Interviewer: The target is Complex 1 LYR protein domain-containing protein: MSSKSKVLSLYKTMLRESQKFSSYNYREYARRRIKDAFRDNKDLSDAQSIQNQLKYADENLQVIRRQALIGDLYKTDRLVIEK

The starting minibinder is: SKEEIIEVAAEILEILLDSSGLSKKQQDKLYEEFDNMTAAHLKNPDLTEDELAEEMLEFLDNVDDYIEKISNQ

Computed backbone of the complex, before any changes:
Amino acid sequence: MSSKSKVLSLYKTMLRESQKFSSYNYREYARRRIKDAFRDNKDLSDAQSIQNQLKYADENLQVIRRQALIGDLYKTDRLVIEK
Amino acid sequence: SKEEIIEVAAEILEILLDSSGLSKKQQDKLYEEFDNMTAAHLKNPDLTEDELAEEMLEFLDNVDDYIEKISNQ
């Protein structure tokens, strides 16, 4: 798979994960962060820079999943949140 | 494959448009533009998969710019 097709697939994966937020505000926040990250890095052409962006995007995906979990716990009206 | 790359880009486009606030007419126009562009790319035997993915990312960035411009009005 080409480096640019890997970026495209990761963009899709991150957007799909953001759709799992039950909260409209968290969904829009996550989508905006994802879009900004890929826009800011669309001109990267060297393999190391692309690899660094893929690693950073994966770390952000984990943050997005954690924030979705925290939002769900808050919506059940008990604020027992462990980080 | 080129078809898989286009399919991935089409899925991204759907996600962007579903959340965009654009009218159905505006969304249909963007889908039409996407379909016309991808059909032309598939007819070009010299286009590599990496070049196709780059074209997909550029189109999607332009869609993001358009949506952002509309929401700032």

Designer: Every binding verdict here rests on a predicted structure, so structures and outcomes alike are computed, not measured.

Interviewer: Would you keep or drop the binder variant with Ile5Ala, Gly21Pro, Leu57Met and Asp64Asn?

Designer: Keep it; predicted binding improves, making it the incumbent, the design to build on. Leu57 rests against the target's Leu8 and Tyr11, whereas flexible Met57 reaches Lys4, Val7, Leu8, Phe38 and Lys42. Asn64 keeps the hydrogen bond to target Tyr11 but loses the salt bridge to Lys35. Ala5 only grazes the target, and Pro21 makes no stable contact. Methionine's reach may explain the gain, though it isn't tested alone.

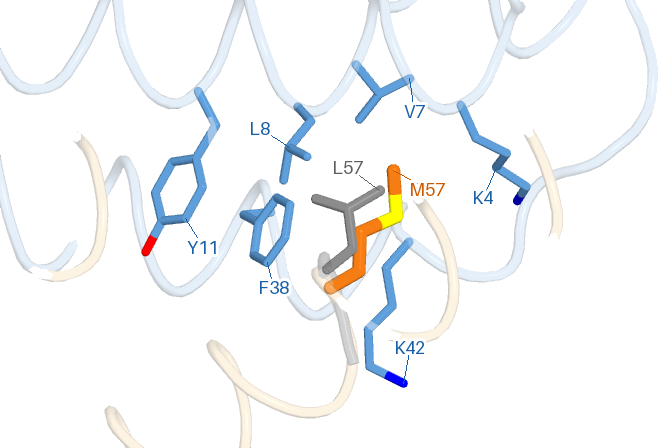
Leu57Met, with the old side chain gray, the new one orange, and target residues including Val7, Leu8 and Phe38 blue. Only one of the repeated predictions is pictured each time, with dashes for its possible hydrogen bonds; the description keeps to bonds found in a majority of the models.

Interviewer: Do Ala5Val, Ile15Glu and Met57Leu hurt binding?

Designer: Yes, they hurt predicted binding. Leu57 retains only target Leu8, Glu15 gives up isoleucine's packing against target Leu15 and Arg16, and Val5 adds little. Both binder helices at the interface seem to lose nonpolar contact.

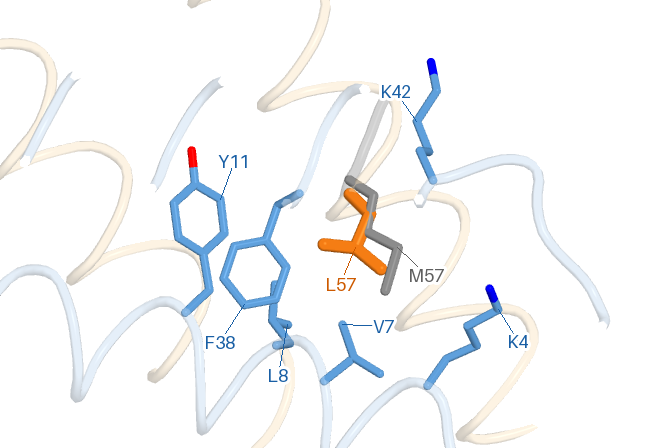
Met57Leu beside target Val7, Leu8 and Phe38.

Interviewer: Do Ala5Gly, Glu11Ala and Ser19Gln favour binding or disfavour it?

Designer: They strongly disfavour it in the prediction, which finds no reliable placement for the binder. Alanine cannot make Glu11's salt bridges to target Lys12 and Arg16, and glycine may loosen the first helix. Ser19 has only a glancing contact with target Arg31 to lose.

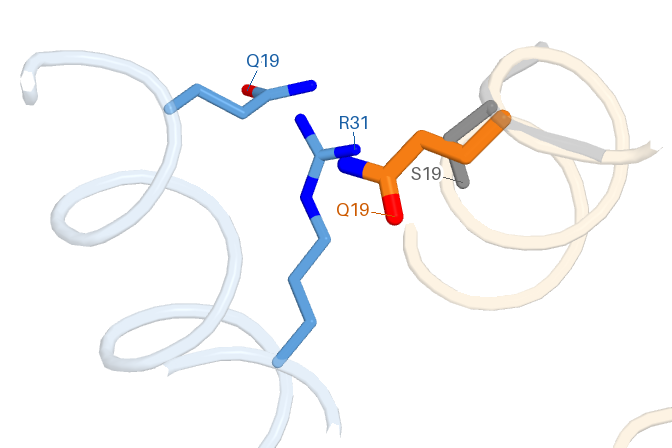
Ser19Gln, overlaid on the incumbent's pose, near target Gln19 and Arg31.

Interviewer: Do Ala53His, Asp65Ser and Glu68Phe weaken binding?

Designer: Yes, predicted binding falls sharply, leaving no trustworthy complex. The acids that pair with target Arg39 and Lys35 disappear, and histidine may crowd target Lys4 where little Ala53 fits.

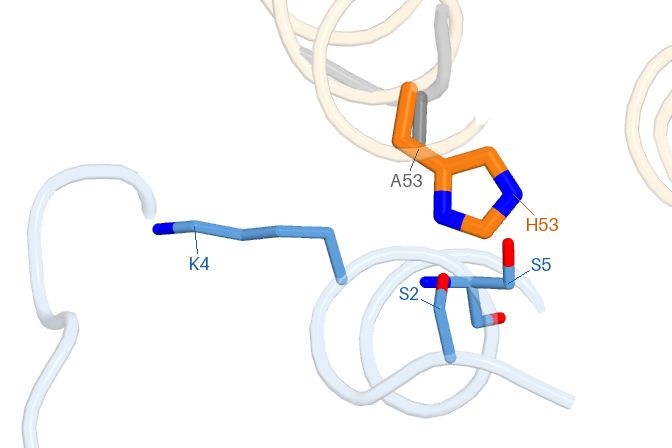
Ala53His, overlaid on the incumbent's pose, near target Ser2, Lys4 and Ser5.

Interviewer: Are Glu11Arg, Ser19Asp, Glu49Arg and Asp65Ser predicted to strengthen or weaken binding?

Designer: To weaken it greatly, with the binder's position uncertain. In the incumbent, Glu11 and Asp65 pair with basic target residues, and Glu49 hydrogen-bonds to target Ser5. Arg11 would instead face target Lys12 and Arg16, probably repelling them.

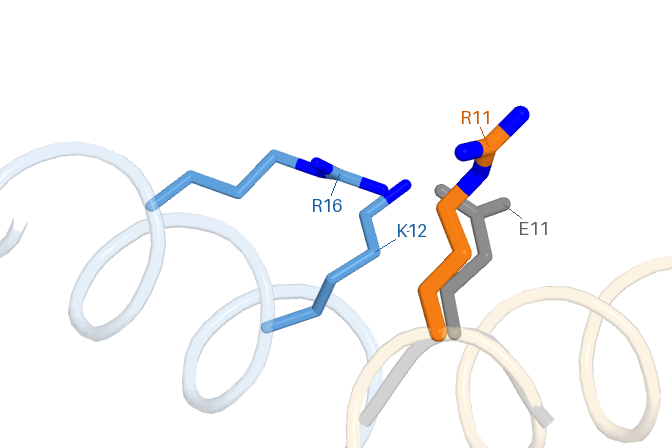
Glu11Arg, overlaid on the incumbent's pose, near target Lys12 and Arg16.

Interviewer: Would you keep or drop Leu16Val, Glu49Gln and Ala53Asn?

Designer: Drop them; modelled binding suffers badly, and no convincing arrangement emerges. Glu49 and Ala53 sit against target Ser2, Lys4 and Ser5, where a neutral amide may accept hydrogen bonds less well and extra bulk may not fit. Valine is also less suited to a helix than leucine.

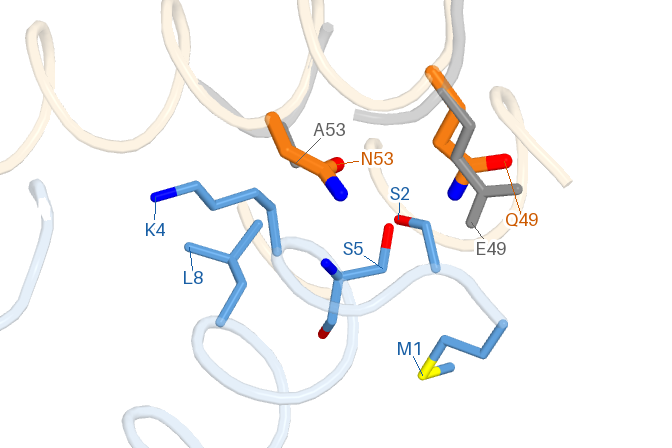
Ala53Asn and Glu49Gln, overlaid on the incumbent's pose, near target Ser2, Lys4 and Ser5.

Interviewer: Do Ile15Val, Glu58Met and Leu60Asn hurt binding?

Designer: Yes, severely in the prediction, and the docking is unresolved. Valine shortens the side chain meeting target Leu15 and Arg16, methionine removes the salt bridge to target Lys42, and asparagine puts a polar group near target Leu8. Any could contribute.

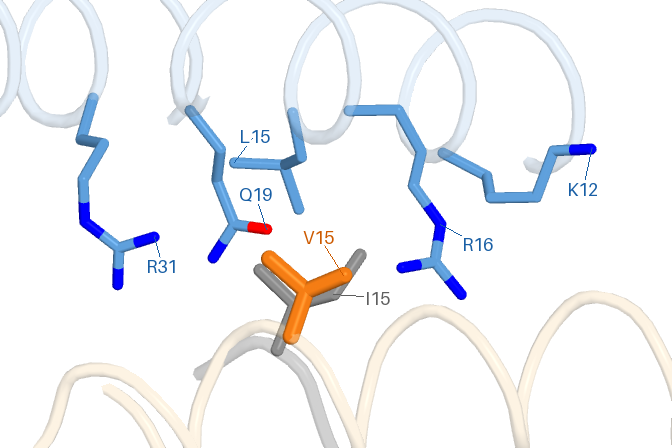
Ile15Val beside target Leu15, Arg16 and Gln19.

Interviewer: Does Ile15Val with Ala53Arg and Glu68Arg favour binding or disfavour it?

Designer: It heavily disfavours predicted binding, giving no dependable pose. Ala53 touches target Lys4 and Glu68 pairs with target Lys35, so both arginines would plausibly meet like charges.

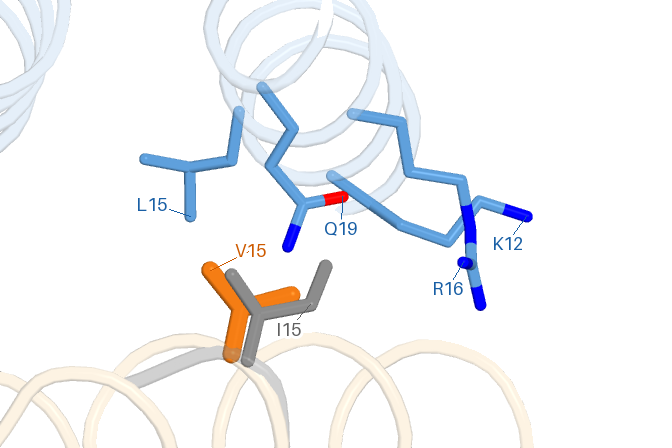
Ile15Val, overlaid on the incumbent's pose, near target Leu15 and Arg16.

Interviewer: Do Ile12Trp, Glu49Asn and Asp61Gln weaken binding?

Designer: Yes, computed binding is far weaker, with no clear fit. Tryptophan may be too large for Ile12's place against target Leu8, Tyr11 and Lys12. The amides also remove the charges facing target Ser5 and Arg39.

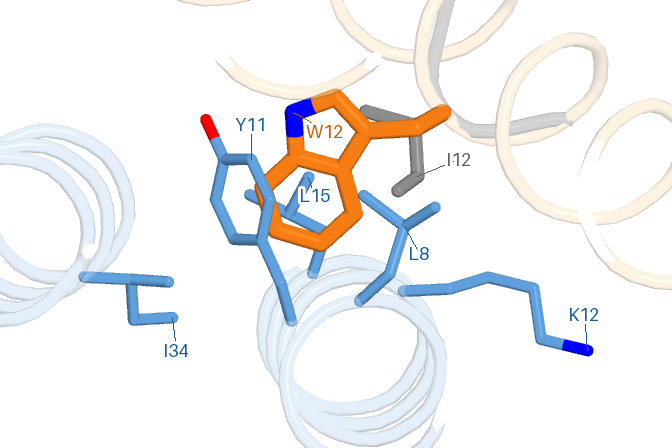
Ile12Trp, overlaid on the incumbent's pose, near target Leu8, Tyr11 and Lys12.

Interviewer: Are Val8Glu, Ile12Glu and Asn64Gln predicted to strengthen or weaken binding?

Designer: To weaken it drastically; the binder finds no settled position. Val8 and Ile12 cover target Leu8, and burying acids there is probably costly, even beside target Lys12. Gln64 might also disturb the hydrogen bond to target Tyr11.

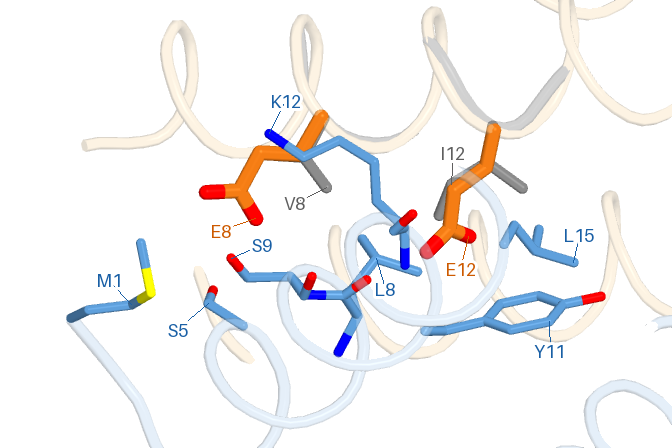
Ile12Glu and Val8Glu, overlaid on the incumbent's pose, near target Leu8, Tyr11 and Lys12.

Interviewer: Would you keep or drop Glu54Asn, Asp61Phe and Asn64Glu?

Designer: Keep them; predicted binding improves, and this becomes the incumbent. Phe61 trades a salt bridge with target Arg39 for packing across Tyr11, Lys35, Phe38, Arg39 and Lys42, whose rings and long carbon chains suit an aromatic partner. Glu64 keeps the bond to target Tyr11 and reaches Arg31, while Asn54 touches target Lys42 as well as Lys4. The binder's Ile15, Met56 and Met57 lose some packing, but the combined gains apparently outweigh that.

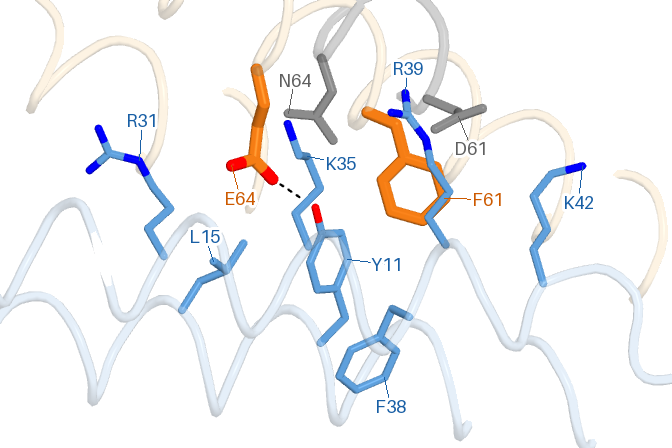
Asp61Phe and Asn64Glu beside target Tyr11, Arg31, Lys35, Phe38 and Arg39.

Interviewer: Do Ala10Tyr, His41Ile and Asn62Glu hurt binding?

Designer: No, predicted binding is essentially unchanged, so the incumbent stays. Before and after, binder positions 10 and 41 make no lasting target contact, and 62 merely brushes target Arg39.

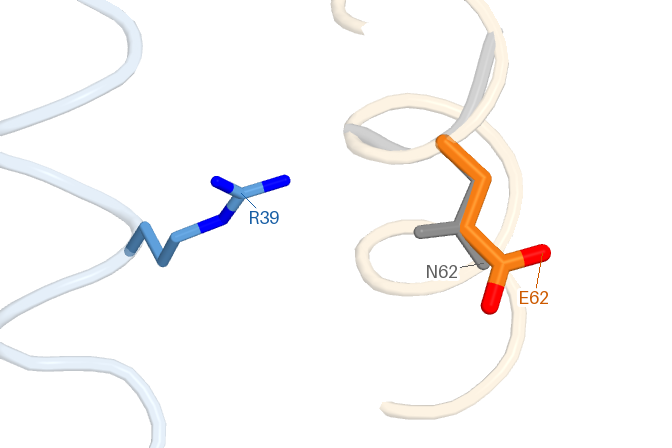
Asn62Glu beside target Arg39.

Interviewer: Do Ala9Arg, Glu49Asn, Glu58Tyr and Phe61Tyr favour binding or disfavour it?

Designer: They greatly disfavour modelled binding, leaving the geometry in doubt. Asn49 may be too short for glutamate's hydrogen bonds to target Ser2 and Ser5. Arg9 adds bulk near target Leu8, and the tyrosines may crowd the patch around target Lys42.

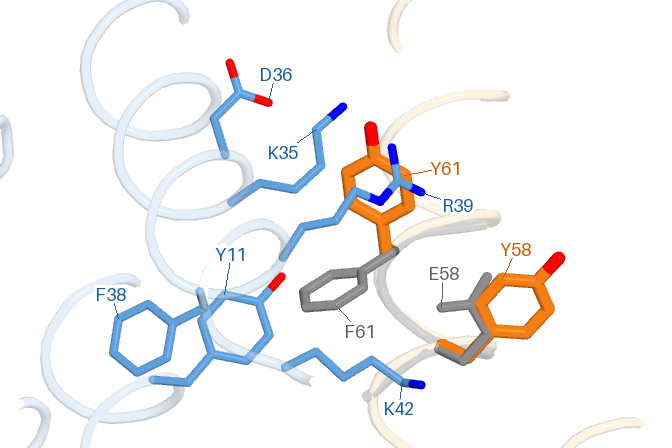
Phe61Tyr and Glu58Tyr, overlaid on the incumbent's pose, near target Tyr11, Phe38 and Lys42.

Interviewer: Do Ala9Thr, Glu64Asp and Glu68Asp weaken binding?

Designer: No, predicted binding looks unaffected, and the incumbent stands. Asp64 loses the hydrogen bond to target Tyr11, but both aspartates form salt bridges with target Arg31 and Lys35. Asp68 also approaches the like-charged target Glu28, while Thr9 hardly meets the target. Gains and losses seem to cancel.

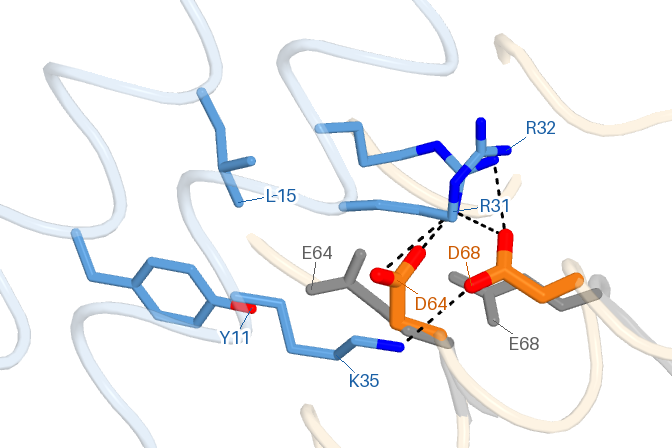
Glu64Asp and Glu68Asp beside target Tyr11, Arg31, Arg32 and Lys35.

Interviewer: Are Ile15Glu, Glu49Lys, Asp50Glu and Glu68Arg predicted to strengthen or weaken binding?

Designer: To weaken it severely, with no credible complex. Glu49 and Asp50 hydrogen-bond around target Ser2, Lys4 and Ser5, at a helix start, where acids are generally welcome. Changing their charge or length may break that network. Arg68 would face target Lys35, and Ile15's nonpolar side chain is gone too.

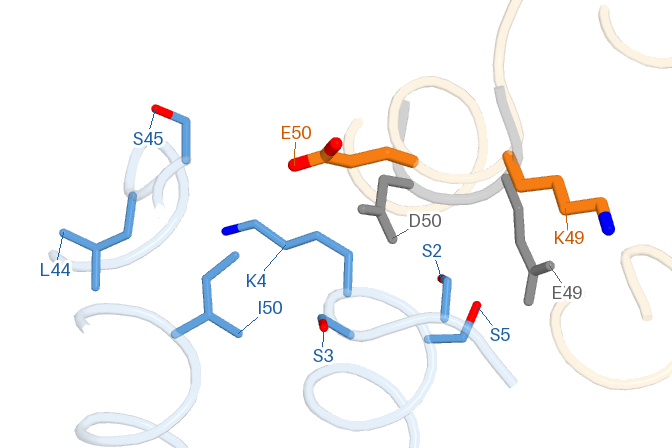
Asp50Glu and Glu49Lys, overlaid on the incumbent's pose, near target Ser2, Lys4 and Ser5.

Interviewer: Would you keep or drop Ile12Leu, Ala53Met, Asp65Glu and Glu68Asp?

Designer: Drop them; computed binding suffers greatly, and the new contacts are unreliable. Most of these replacements are conservative, so I suspect Met53 crowds target Lys4. Reshaping position 12 against target Leu8, or 65 against target Lys35 and Arg39, could also matter.

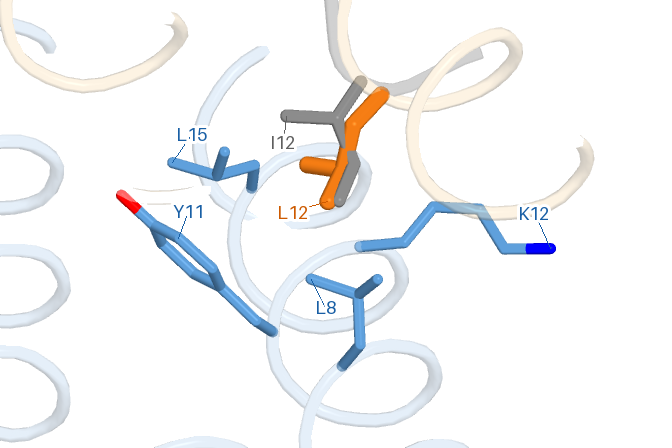
Ile12Leu beside target Leu8, Tyr11 and Lys12.

Interviewer: Do Ile12Ala, Asp18His and Asp46Asn hurt binding?

Designer: No, they help predicted binding and join the incumbent. Ala12 keeps target Lys12 but releases Leu8 and Tyr11, and binder Glu11 loses its bridge to target Arg16. However, binder Ile15 and Leu16 now meet target Leu15, and binder Met56 regains target Leu8. Alanine may let its neighbours settle closer, though His18 and Asn46 could contribute without stable contacts.

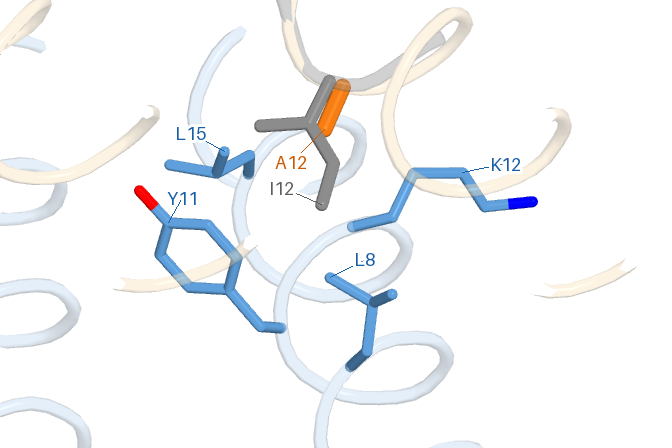
Ile12Ala beside target Leu8, Tyr11, Lys12 and Leu15.

Interviewer: Which design is best overall?

Designer: That one, predicted to bind far better than the start. It carries Ile5Ala, Ile12Ala, Asp18His, Gly21Pro, Asp46Asn, Glu54Asn, Leu57Met, Asp61Phe and Asp64Glu: SKEEAIEVAAEALEILLHSSPLSKKQQDKLYEEFDNMTAAHLKNPNLTEDELANEMMEFLFNVEDYIEKISNQ

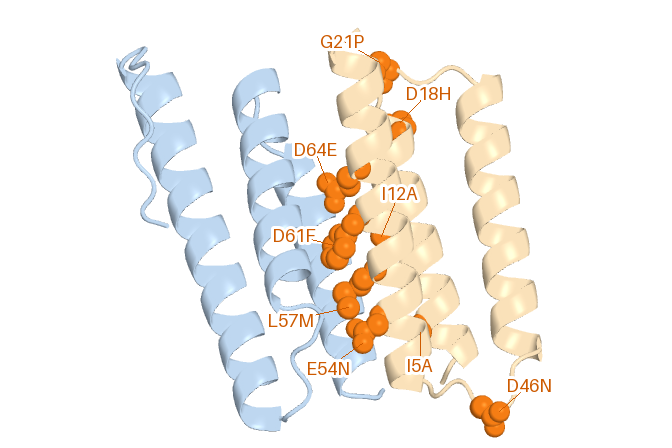
The final complex, with the target pale blue, the binder pale orange and side chains that differ from the start as orange spheres.

Interviewer: What does this target want from a binder?

Designer: The predictions favour a nonpolar centre edged with acids, though grouped replacements make each position's role an inference. Binder Val8, Ile15, Leu16, Met56 and Met57 cover the target's Val7, Leu8 and Leu15, while binder Phe61 meets target Tyr11 and Phe38. Alanine suits binder positions 12 and 53. Acids at 11, 64, 65 and 68 pair with the target's lysines and arginines, and binder Glu49 and Asp50 hydrogen-bond to the start of the target's first helix.

The variants predicted to fare poorly suggest avoiding anything larger than alanine at 53, replacing Glu49 or Ile15, burying acids at 8 or 12, and putting positive charge opposite the target's basic residues.